The target is dethiobiotin synthetase from Cyanophyceae.

Target sequence: MNYDTARKVLIDQAITNLDNPDALLTRMQQGKPPVPGQITSILLALKVAFEALKEATTLDRELTYALYLLSLRTQQLFAIGRKNGIDWPPLFKEDLLRISAACESIFSGTWQNS

Starting binder sequence: SQEEIDDVTEEAFKARIRELHRLVFEAHDAGDEEKNAKYFNQYAEAEKEMDAYHQARMRRRRAAQ

Modelled complex:
């Protein structure tokens, strides 16, 4: 997976639209668990993005927004769903914390191993 | 008790998935695309199995209300 592919994966999973009904954010807004393998794909894309960007001094706006949504909005949707009786998969909170740590790694330029 | 058995079973699924996560990323860091794809597929299948088990467990709990 190259950087351009990883960037597209992250944006597609985070920024909801009609062309992406299985995007992580779209599924969470509907109270649906992630598709099998979806979290691993996001985490790999975050790792690839980190490797490509760790020496950079700027981040593009669209990727930055996607990282914000993946790190913060997913936590909010998890909490809202739980309050509303959604039965999230047993590891899902841990997965979201891993996503958040990977996003932090991209922002800091240092891989946070959590 | 059944609750204790279900707790141990779910912890076993979680442990397997955490190990597969480690193997996927280890293969990525080594540049081993064949192992990365293999462990990725095993990870996705293990998630599917754990989720199915968990849903069945929750259906039993709801039916017992």
């Amino acid at each position: 997976m190259n950087y351009d592919t990883a960037r597209k994966v992250l944006i597609d999973q985070a920024i909801t639209n009609l062309d992406n009904p299985d995007a992580l954010l779209t599924r969470m807004q509907q109270g649906k668990p992630p598709v099998p393998g979806q979290i691993t794909s996001i985490l790999l894309a975050l790792k690839v993005a980190f490797e490509a960007l760790k020496e950079a001094t700027t981040l593009d706006r669209e990727l930055t927004y996607a990282l914000y949504l993946l790190s913060l909005r997913t936590q909010q949707l998890f909490a809202i769903g739980r309050k509303n009786g959604i039965d999230w998969p047993p590891l899902f909170k841990e997965d979201l914390l891993r996503i958040s740590a990977a996003c932090e790694s991209i922002f800091s330029g240092t891989w946070q191993n959590s | 008790s059944q609750e204790e058995i279900d707790d141990v079973t779910e912890e076993a699924f979680k442990a397997r998935i955490r190990e597969l996560h480690r193997l996927v990323f280890e293969a990525h860091d080594a540049g081993d695309e064949e192992k990365n794809a293999k462990y990725f597929n095993q990870y996705a299948e293990a998630e599917k199995e754990m989720d199915a088990y968990h849903q069945a467990r929750m259906r039993r709990r709801r039916a017992a209300q």

All structures and binding outcomes here are a computer model's predictions, not measurements.

## Variant 1

The binder changes Arg18→Trp/Ala44→Trp score far below the starting design, which remains the incumbent. Arg18, on the binder's first helix, forms a salt bridge with target Glu94, while Ala44, on the second, only grazes target Pro36 and Gly37. The variant cannot be placed reliably on the target. Either the lost charge pair or crowding of the target loop could be responsible.

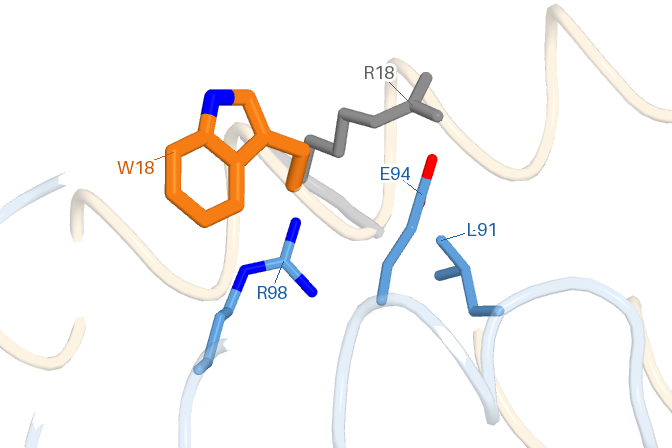
Binder Arg18→Trp beside target Leu91, Glu94 and Arg98, with the old side chain in gray, the new one in orange and target residues in blue. Dashes in these pictures mark polar contacts in a single prediction; the text follows the consensus of the predictions, so the two can differ.

## Variant 2

With Glu47→Ala, predicted affinity falls. Glu47, on the binder's second helix, hydrogen bonds to the backbone of target Gly37, whereas alanine makes no lasting contact. Removing the carboxylate also removes a possible repulsion from target Asp95, so the hydrogen bond appears to be worth more than that repulsion costs.

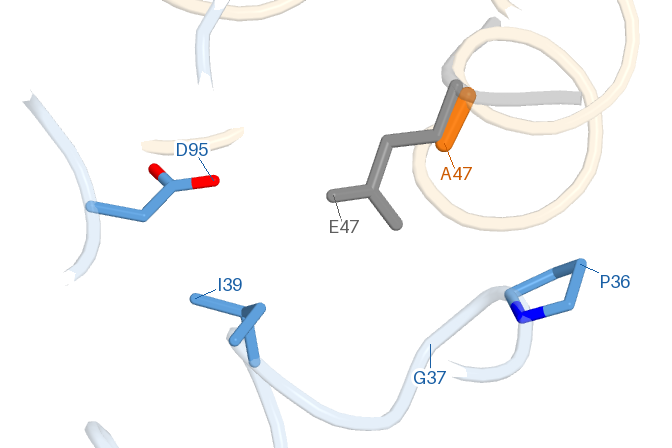
Binder Glu47→Ala with target Pro36, Gly37, Ile39 and Asp95.

## Variant 3

The Tyr43→Leu variant is predicted to bind more tightly and becomes the incumbent. Both side chains rest against target Thr40 from the second helix, so the contacts alone do not explain the gain. The smaller leucine may simply fit this spot more easily than an aromatic ring.

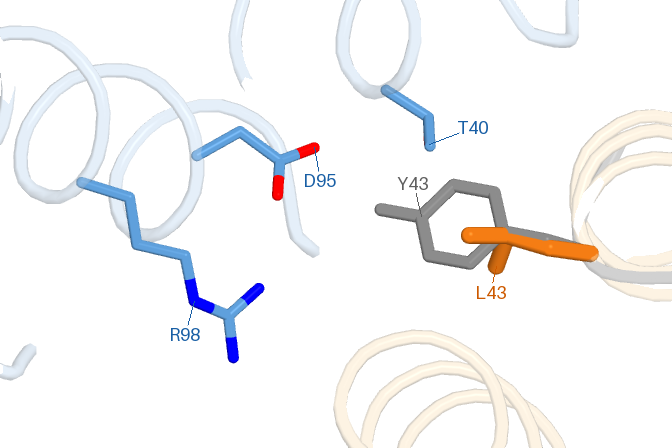
Binder Tyr43→Leu with target Thr40, Asp95 and Arg98.

## Variant 4

Predicted affinity rises with Asp51→Leu/Tyr53→His, and both second-helix changes are carried forward. Binder Asp51 only brushes target Pro89, whereas Leu51 settles against target Pro33, a nonpolar ring suited to a hydrocarbon side chain. Nearby, binder His54 moves its hydrogen bond to the backbone of target Asp87 and gains contact with target Pro89. Binder position 53 has no persistent partner before or after, so Leu51 is the likelier cause, although neither change is tested alone.

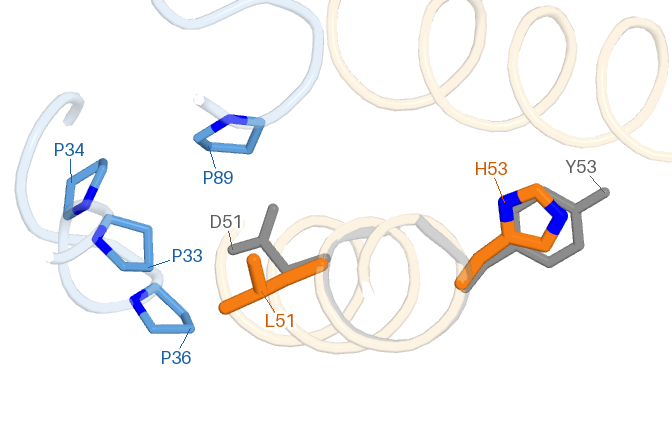
Binder Asp51→Leu/Tyr53→His with target Pro33, Pro34, Pro36 and Pro89.

## Variant 5

For Lys14→His/Asp29→His, the predicted effect is strongly negative. In the incumbent's first helix, Lys14 lies against target Pro90 and Leu91, and Asp29 forms a salt bridge with target Lys47. No dependable bound structure emerges for the variant. Disturbing two widely separated contacts may loosen the whole helix, but their shares in the loss are unknown.

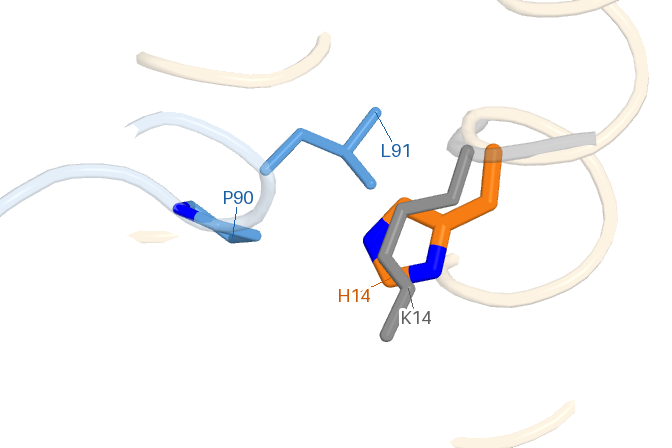
Binder Lys14→His with target Pro90 and Leu91.

## Variant 6

The Ile17→Met/Glu47→Val variant is predicted to bind much more weakly, and its position on the target is uncertain. In the incumbent, Ile17 touches target Leu91 from the first helix, and Glu47 meets target Pro36 and the Gly37 backbone. A valine side chain cannot hydrogen bond, so the loss agrees with the Glu47→Ala result, though methionine may add to it.

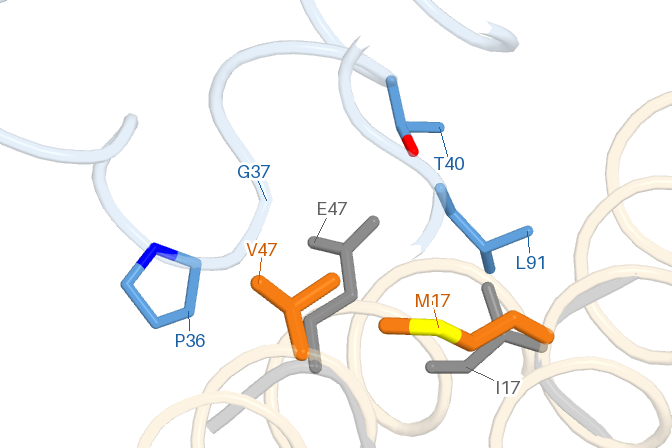
Binder Ile17→Met/Glu47→Val, overlaid on the earlier design's pose, with target Pro36, Gly37, Thr40 and Leu91.

## Variant 7

Lys14→Glu leaves predicted affinity about level, and the incumbent stays. Glutamate lies against target Pro90 and Leu91 just as lysine does. Since reversing the charge matters so little, this contact probably depends on the methylene groups that both side chains offer to a nonpolar surface.

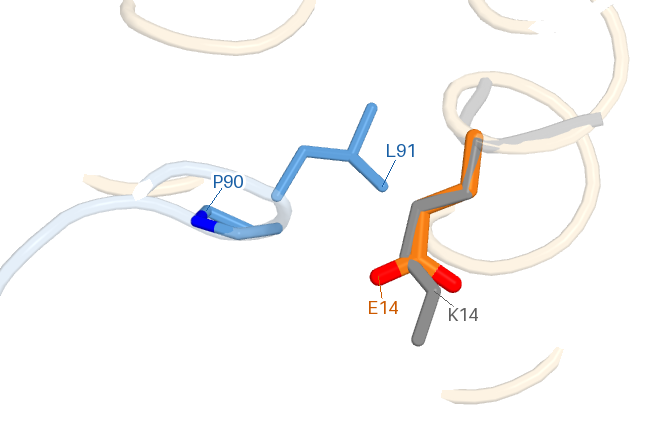
Binder Lys14→Glu with target Pro90 and Leu91.

## Variant 8

Lys14→Trp scores far below the incumbent. Tryptophan keeps target Leu91 but loses Pro90, and binder His21 parts from target Arg98. New contacts from binder Leu51 to target Pro89 and from binder His54 to the target Trp88 backbone do not compensate. A bulky, rigid ring may shift the binder where a slender chain lies comfortably.

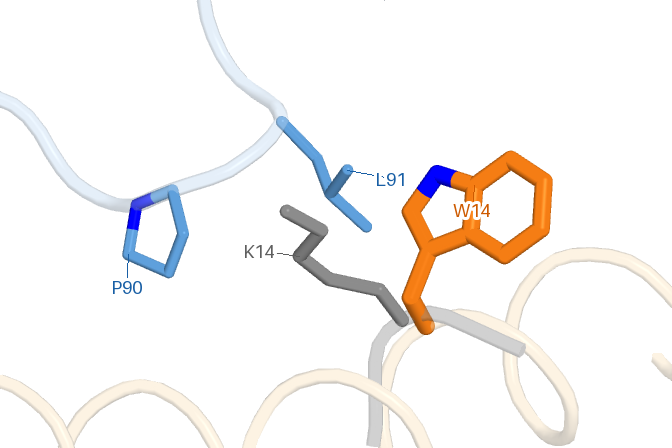
Binder Lys14→Trp with target Pro90 and Leu91.

## Variant 9

The predicted effect of His21→Asn/His54→Phe is roughly neutral, and neither change is kept. On the first helix, position 21 trades contact with target Arg98 for a hydrogen bond to target Thr40. On the second, Phe54 gives up the hydrogen bond to the target Asp87 backbone but adds target Trp88 to its packing partners. Each exchange may be even, or the two may cancel.

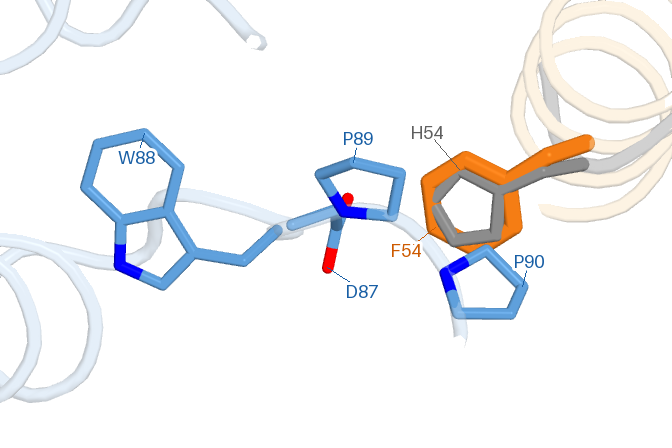
Binder His54→Phe with target Asp87, Trp88, Pro89 and Pro90.

## Variant 10

Ile17→Tyr scores about the same as the incumbent and is not retained. Tyrosine preserves the contact with target Leu91 and hydrogen bonds to target Asp95. Among other shifts, binder Lys14 loses target Pro90 and binder His54 loses its hydrogen bond to target Asp87. A new bond need not help when neighbouring interactions give way.

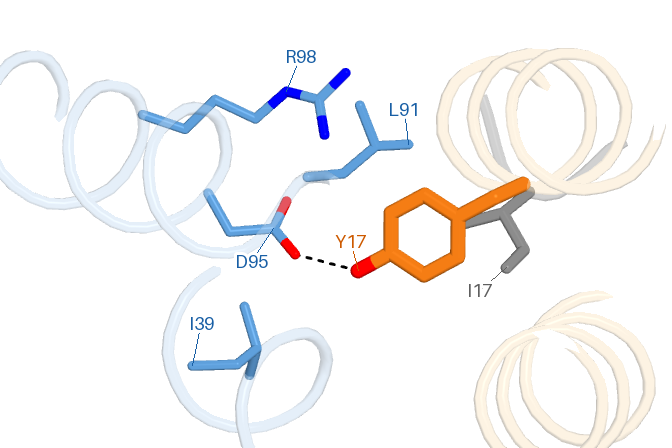
Binder Ile17→Tyr with target Ile39, Leu91, Asp95 and Arg98.

## Variant 11

With Lys14→Met, predicted affinity is essentially unchanged, so lysine stays. Methionine covers the same target residues, Pro90 and Leu91. Positive, negative and neutral side chains thus perform alike here, which suggests that a flexible, unbranched shape matters more than charge.

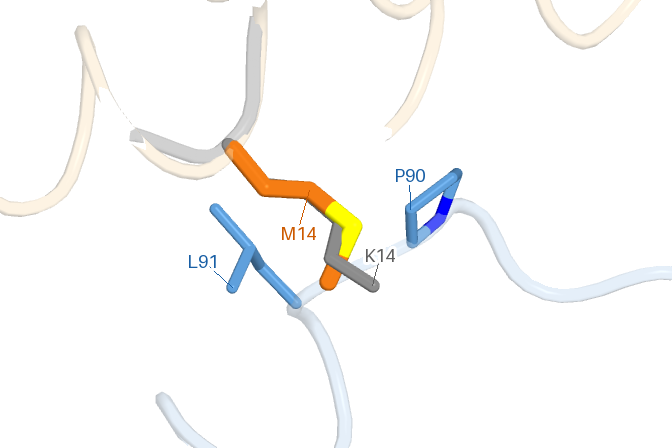
Binder Lys14→Met with target Pro90 and Leu91.

## Variant 12

The Phe40→Ile variant is predicted to bind about as tightly as the incumbent, which stands. From the binder's second helix, Phe40 spans target Gly37, Thr40 and Leu44, while isoleucine reaches only Leu44. The smaller hydrophobic contact appears sufficient.

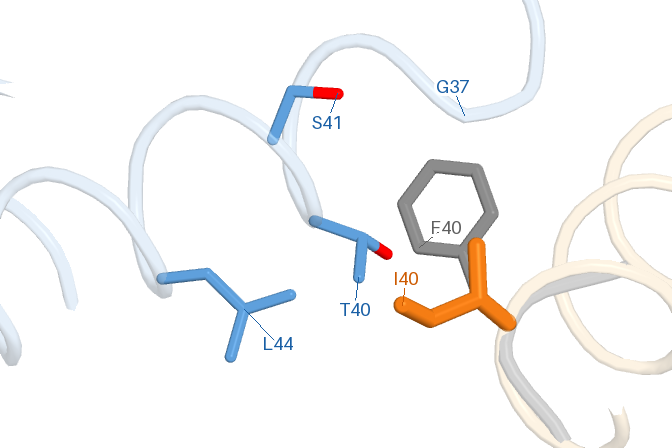
Binder Phe40→Ile with target Gly37, Thr40, Ser41 and Leu44.

## Variant 13

Predicted affinity falls with Phe25→Ala/His54→Tyr. Phe25, on the binder's first helix, covers Leu43, Leu44 and Lys47 on a target helix, whereas alanine touches only target Asn113. Binder Tyr54 keeps the hydrogen bond to the target Asp87 backbone and reaches target Pro33 and Trp88, although binder Met58 loses its contact with Asp87. Uncovering the two leucines is the more plausible cost, but the changes are not separated.

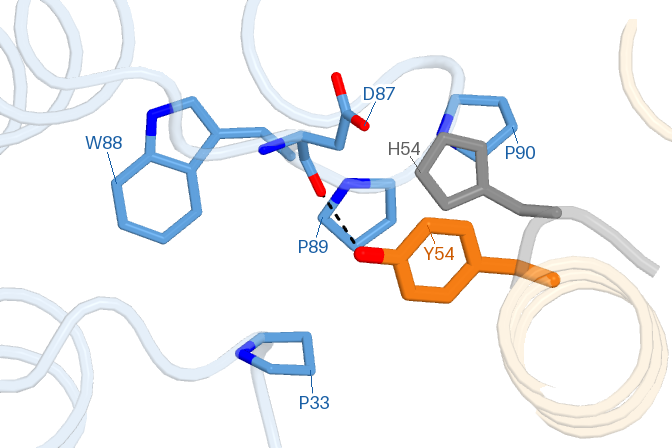
Binder His54→Tyr with target Pro33, Asp87, Trp88, Pro89 and Pro90.

## Variant 14

His21→Glu has little predicted effect and is not carried forward. Glutamate turns a packing contact with target Arg98 into a salt bridge, but also brings negative charge near target Asp95. Elsewhere, binder Arg18 gains a salt bridge to Asp95, while several packing contacts come and go. Attraction and repulsion may roughly balance on this patch of mixed charge.

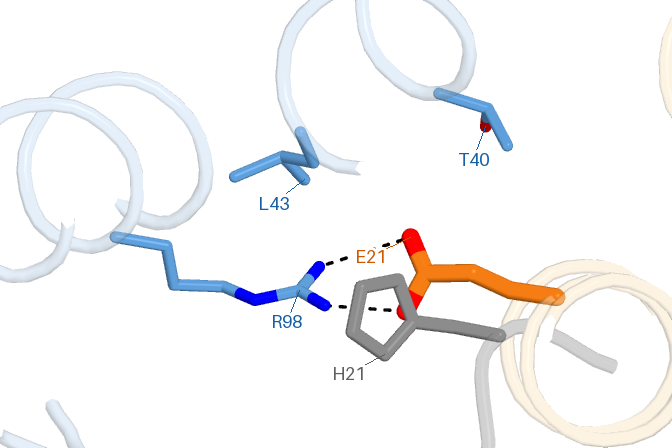
Binder His21→Glu with target Thr40, Leu43 and Arg98.

## Variant 15

Arg18→Trp alone scores below the incumbent. The salt bridge to target Glu94 disappears, and tryptophan merely skims target Arg98. Binder Lys14 and His21 also lose their contacts with target Pro90 and Arg98, respectively. The ring apparently offers too little to replace the charge pair, which may account for part of the larger loss in variant 1.

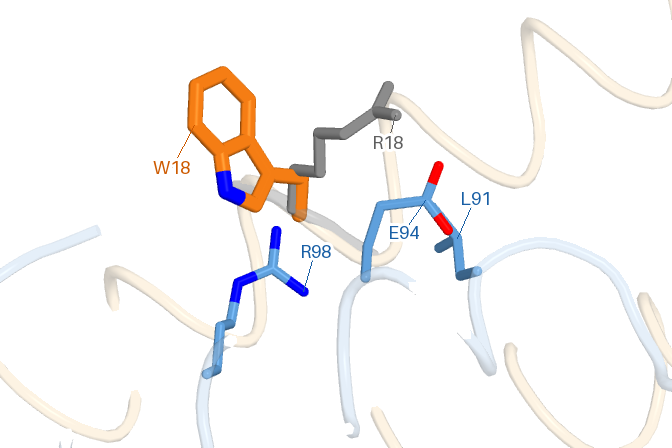
Binder Arg18→Trp with target Leu91, Glu94 and Arg98.

## Variant 16

For His28→Tyr/Leu43→Lys, the predicted effect is positive, and this variant becomes the incumbent. On the first helix, Tyr28 retains histidine's contacts with target Leu44, Lys47 and Glu51, including the hydrogen bond to Glu51, and extends to target Val48. Binder Lys43 still rests against target Thr40 and now hydrogen bonds to it, despite the nearby positive charge of target Arg98. Both side chains combine nonpolar surface with a polar tip, and either or both could supply the gain.

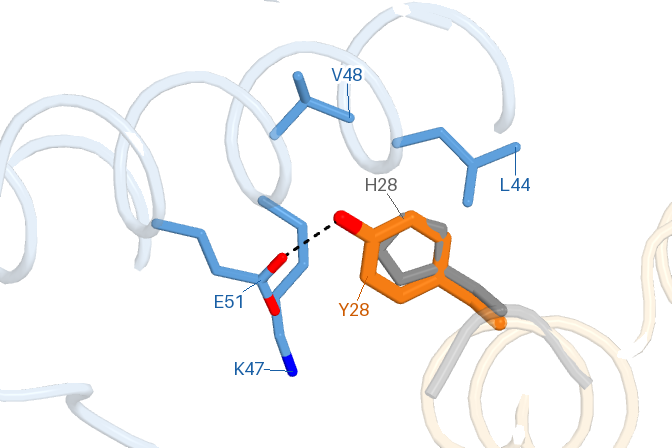
Binder His28→Tyr with target Leu44, Lys47, Val48 and Glu51.

## Variant 17

Predicted affinity holds about steady with Phe40→Trp, so phenylalanine remains. Tryptophan keeps target Gly37 and Thr40, replaces packing against target Ser41 with a hydrogen bond, and loses target Leu44. Together with the isoleucine result, this suggests that the site accepts hydrophobic side chains of several sizes.

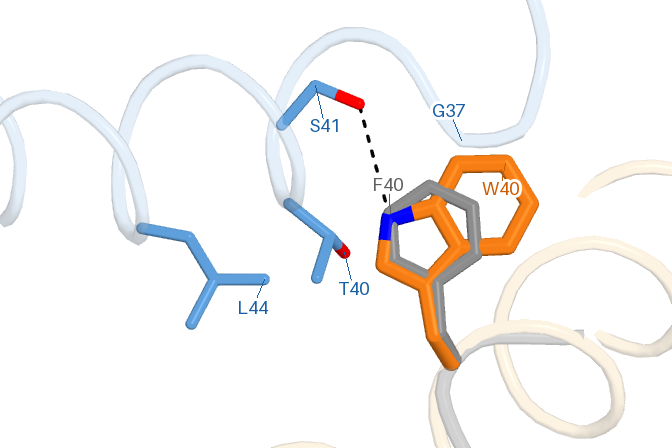
Binder Phe40→Trp with target Gly37, Thr40, Ser41 and Leu44.

## Variant 18

The Glu47→Leu/Arg62→His variant is predicted to bind far more weakly, and no reliable complex is obtained. Leucine cannot reproduce the hydrogen bond from binder Glu47 to the target Gly37 backbone. Histidine, shorter and mostly uncharged, is also unlikely to preserve the salt bridge from Arg62, late in the second helix, to target Asp87. Every variant lacking Glu47 fares worse, though here both changes may contribute.

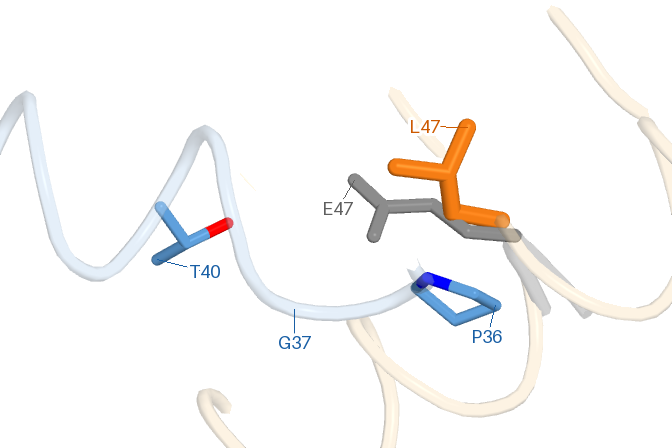
Binder Glu47→Leu, overlaid on the earlier design's pose, with target Pro36, Gly37 and Thr40.

## The final design

Variant 16 is the best overall. It differs from the starting design by His28→Tyr/Tyr43→Lys/Asp51→Leu/Tyr53→His, has a confidently modelled interface and is predicted to bind far more tightly.

Final binder sequence: SQEEIDDVTEEAFKARIRELHRLVFEAYDAGDEEKNAKYFNQKAEAEKEMLAHHQARMRRRRAAQ

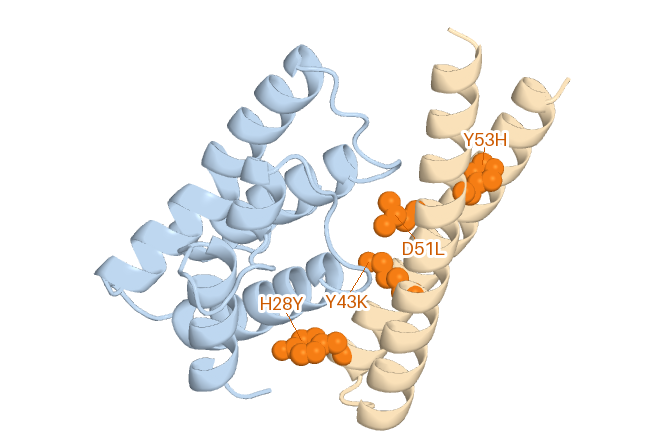
The final complex, with the target in pale blue, the binder in pale orange and side chains that differ from the start as orange spheres.

## What the target wants

The predictions favor nonpolar cover over two target regions. Binder Val24, Phe25, Tyr28 and Phe40 surround Leu44 on a target helix, with some freedom of size at binder position 40. Binder Lys14, Ile17, Met50 and His54 line the target loop around Pro90 and Leu91, and binder Leu51 reaches target Pro33. Position 14 suits a flexible chain of any charge, and position 17 accepts isoleucine or tyrosine.

Among the binder's polar residues, the best supported are Glu47, which hydrogen bonds to the target Gly37 backbone, and Arg18, which pairs with target Glu94. The salt bridges from binder Asp29 and Arg62 may also help, but are tested only in paired changes. Leucine scores above tyrosine at binder position 43, while Lys43, Tyr28 and Leu51 are each favored as part of a pair.

The predictions argue against tryptophan at binder position 14 or 18, a nonpolar replacement for Glu47 and, less certainly, shortening Phe25. Extra hydrogen bonds or salt bridges toward target Asp95 and Arg98 bring no clear predicted gain in these variants, so each new contact is best weighed against those it displaces.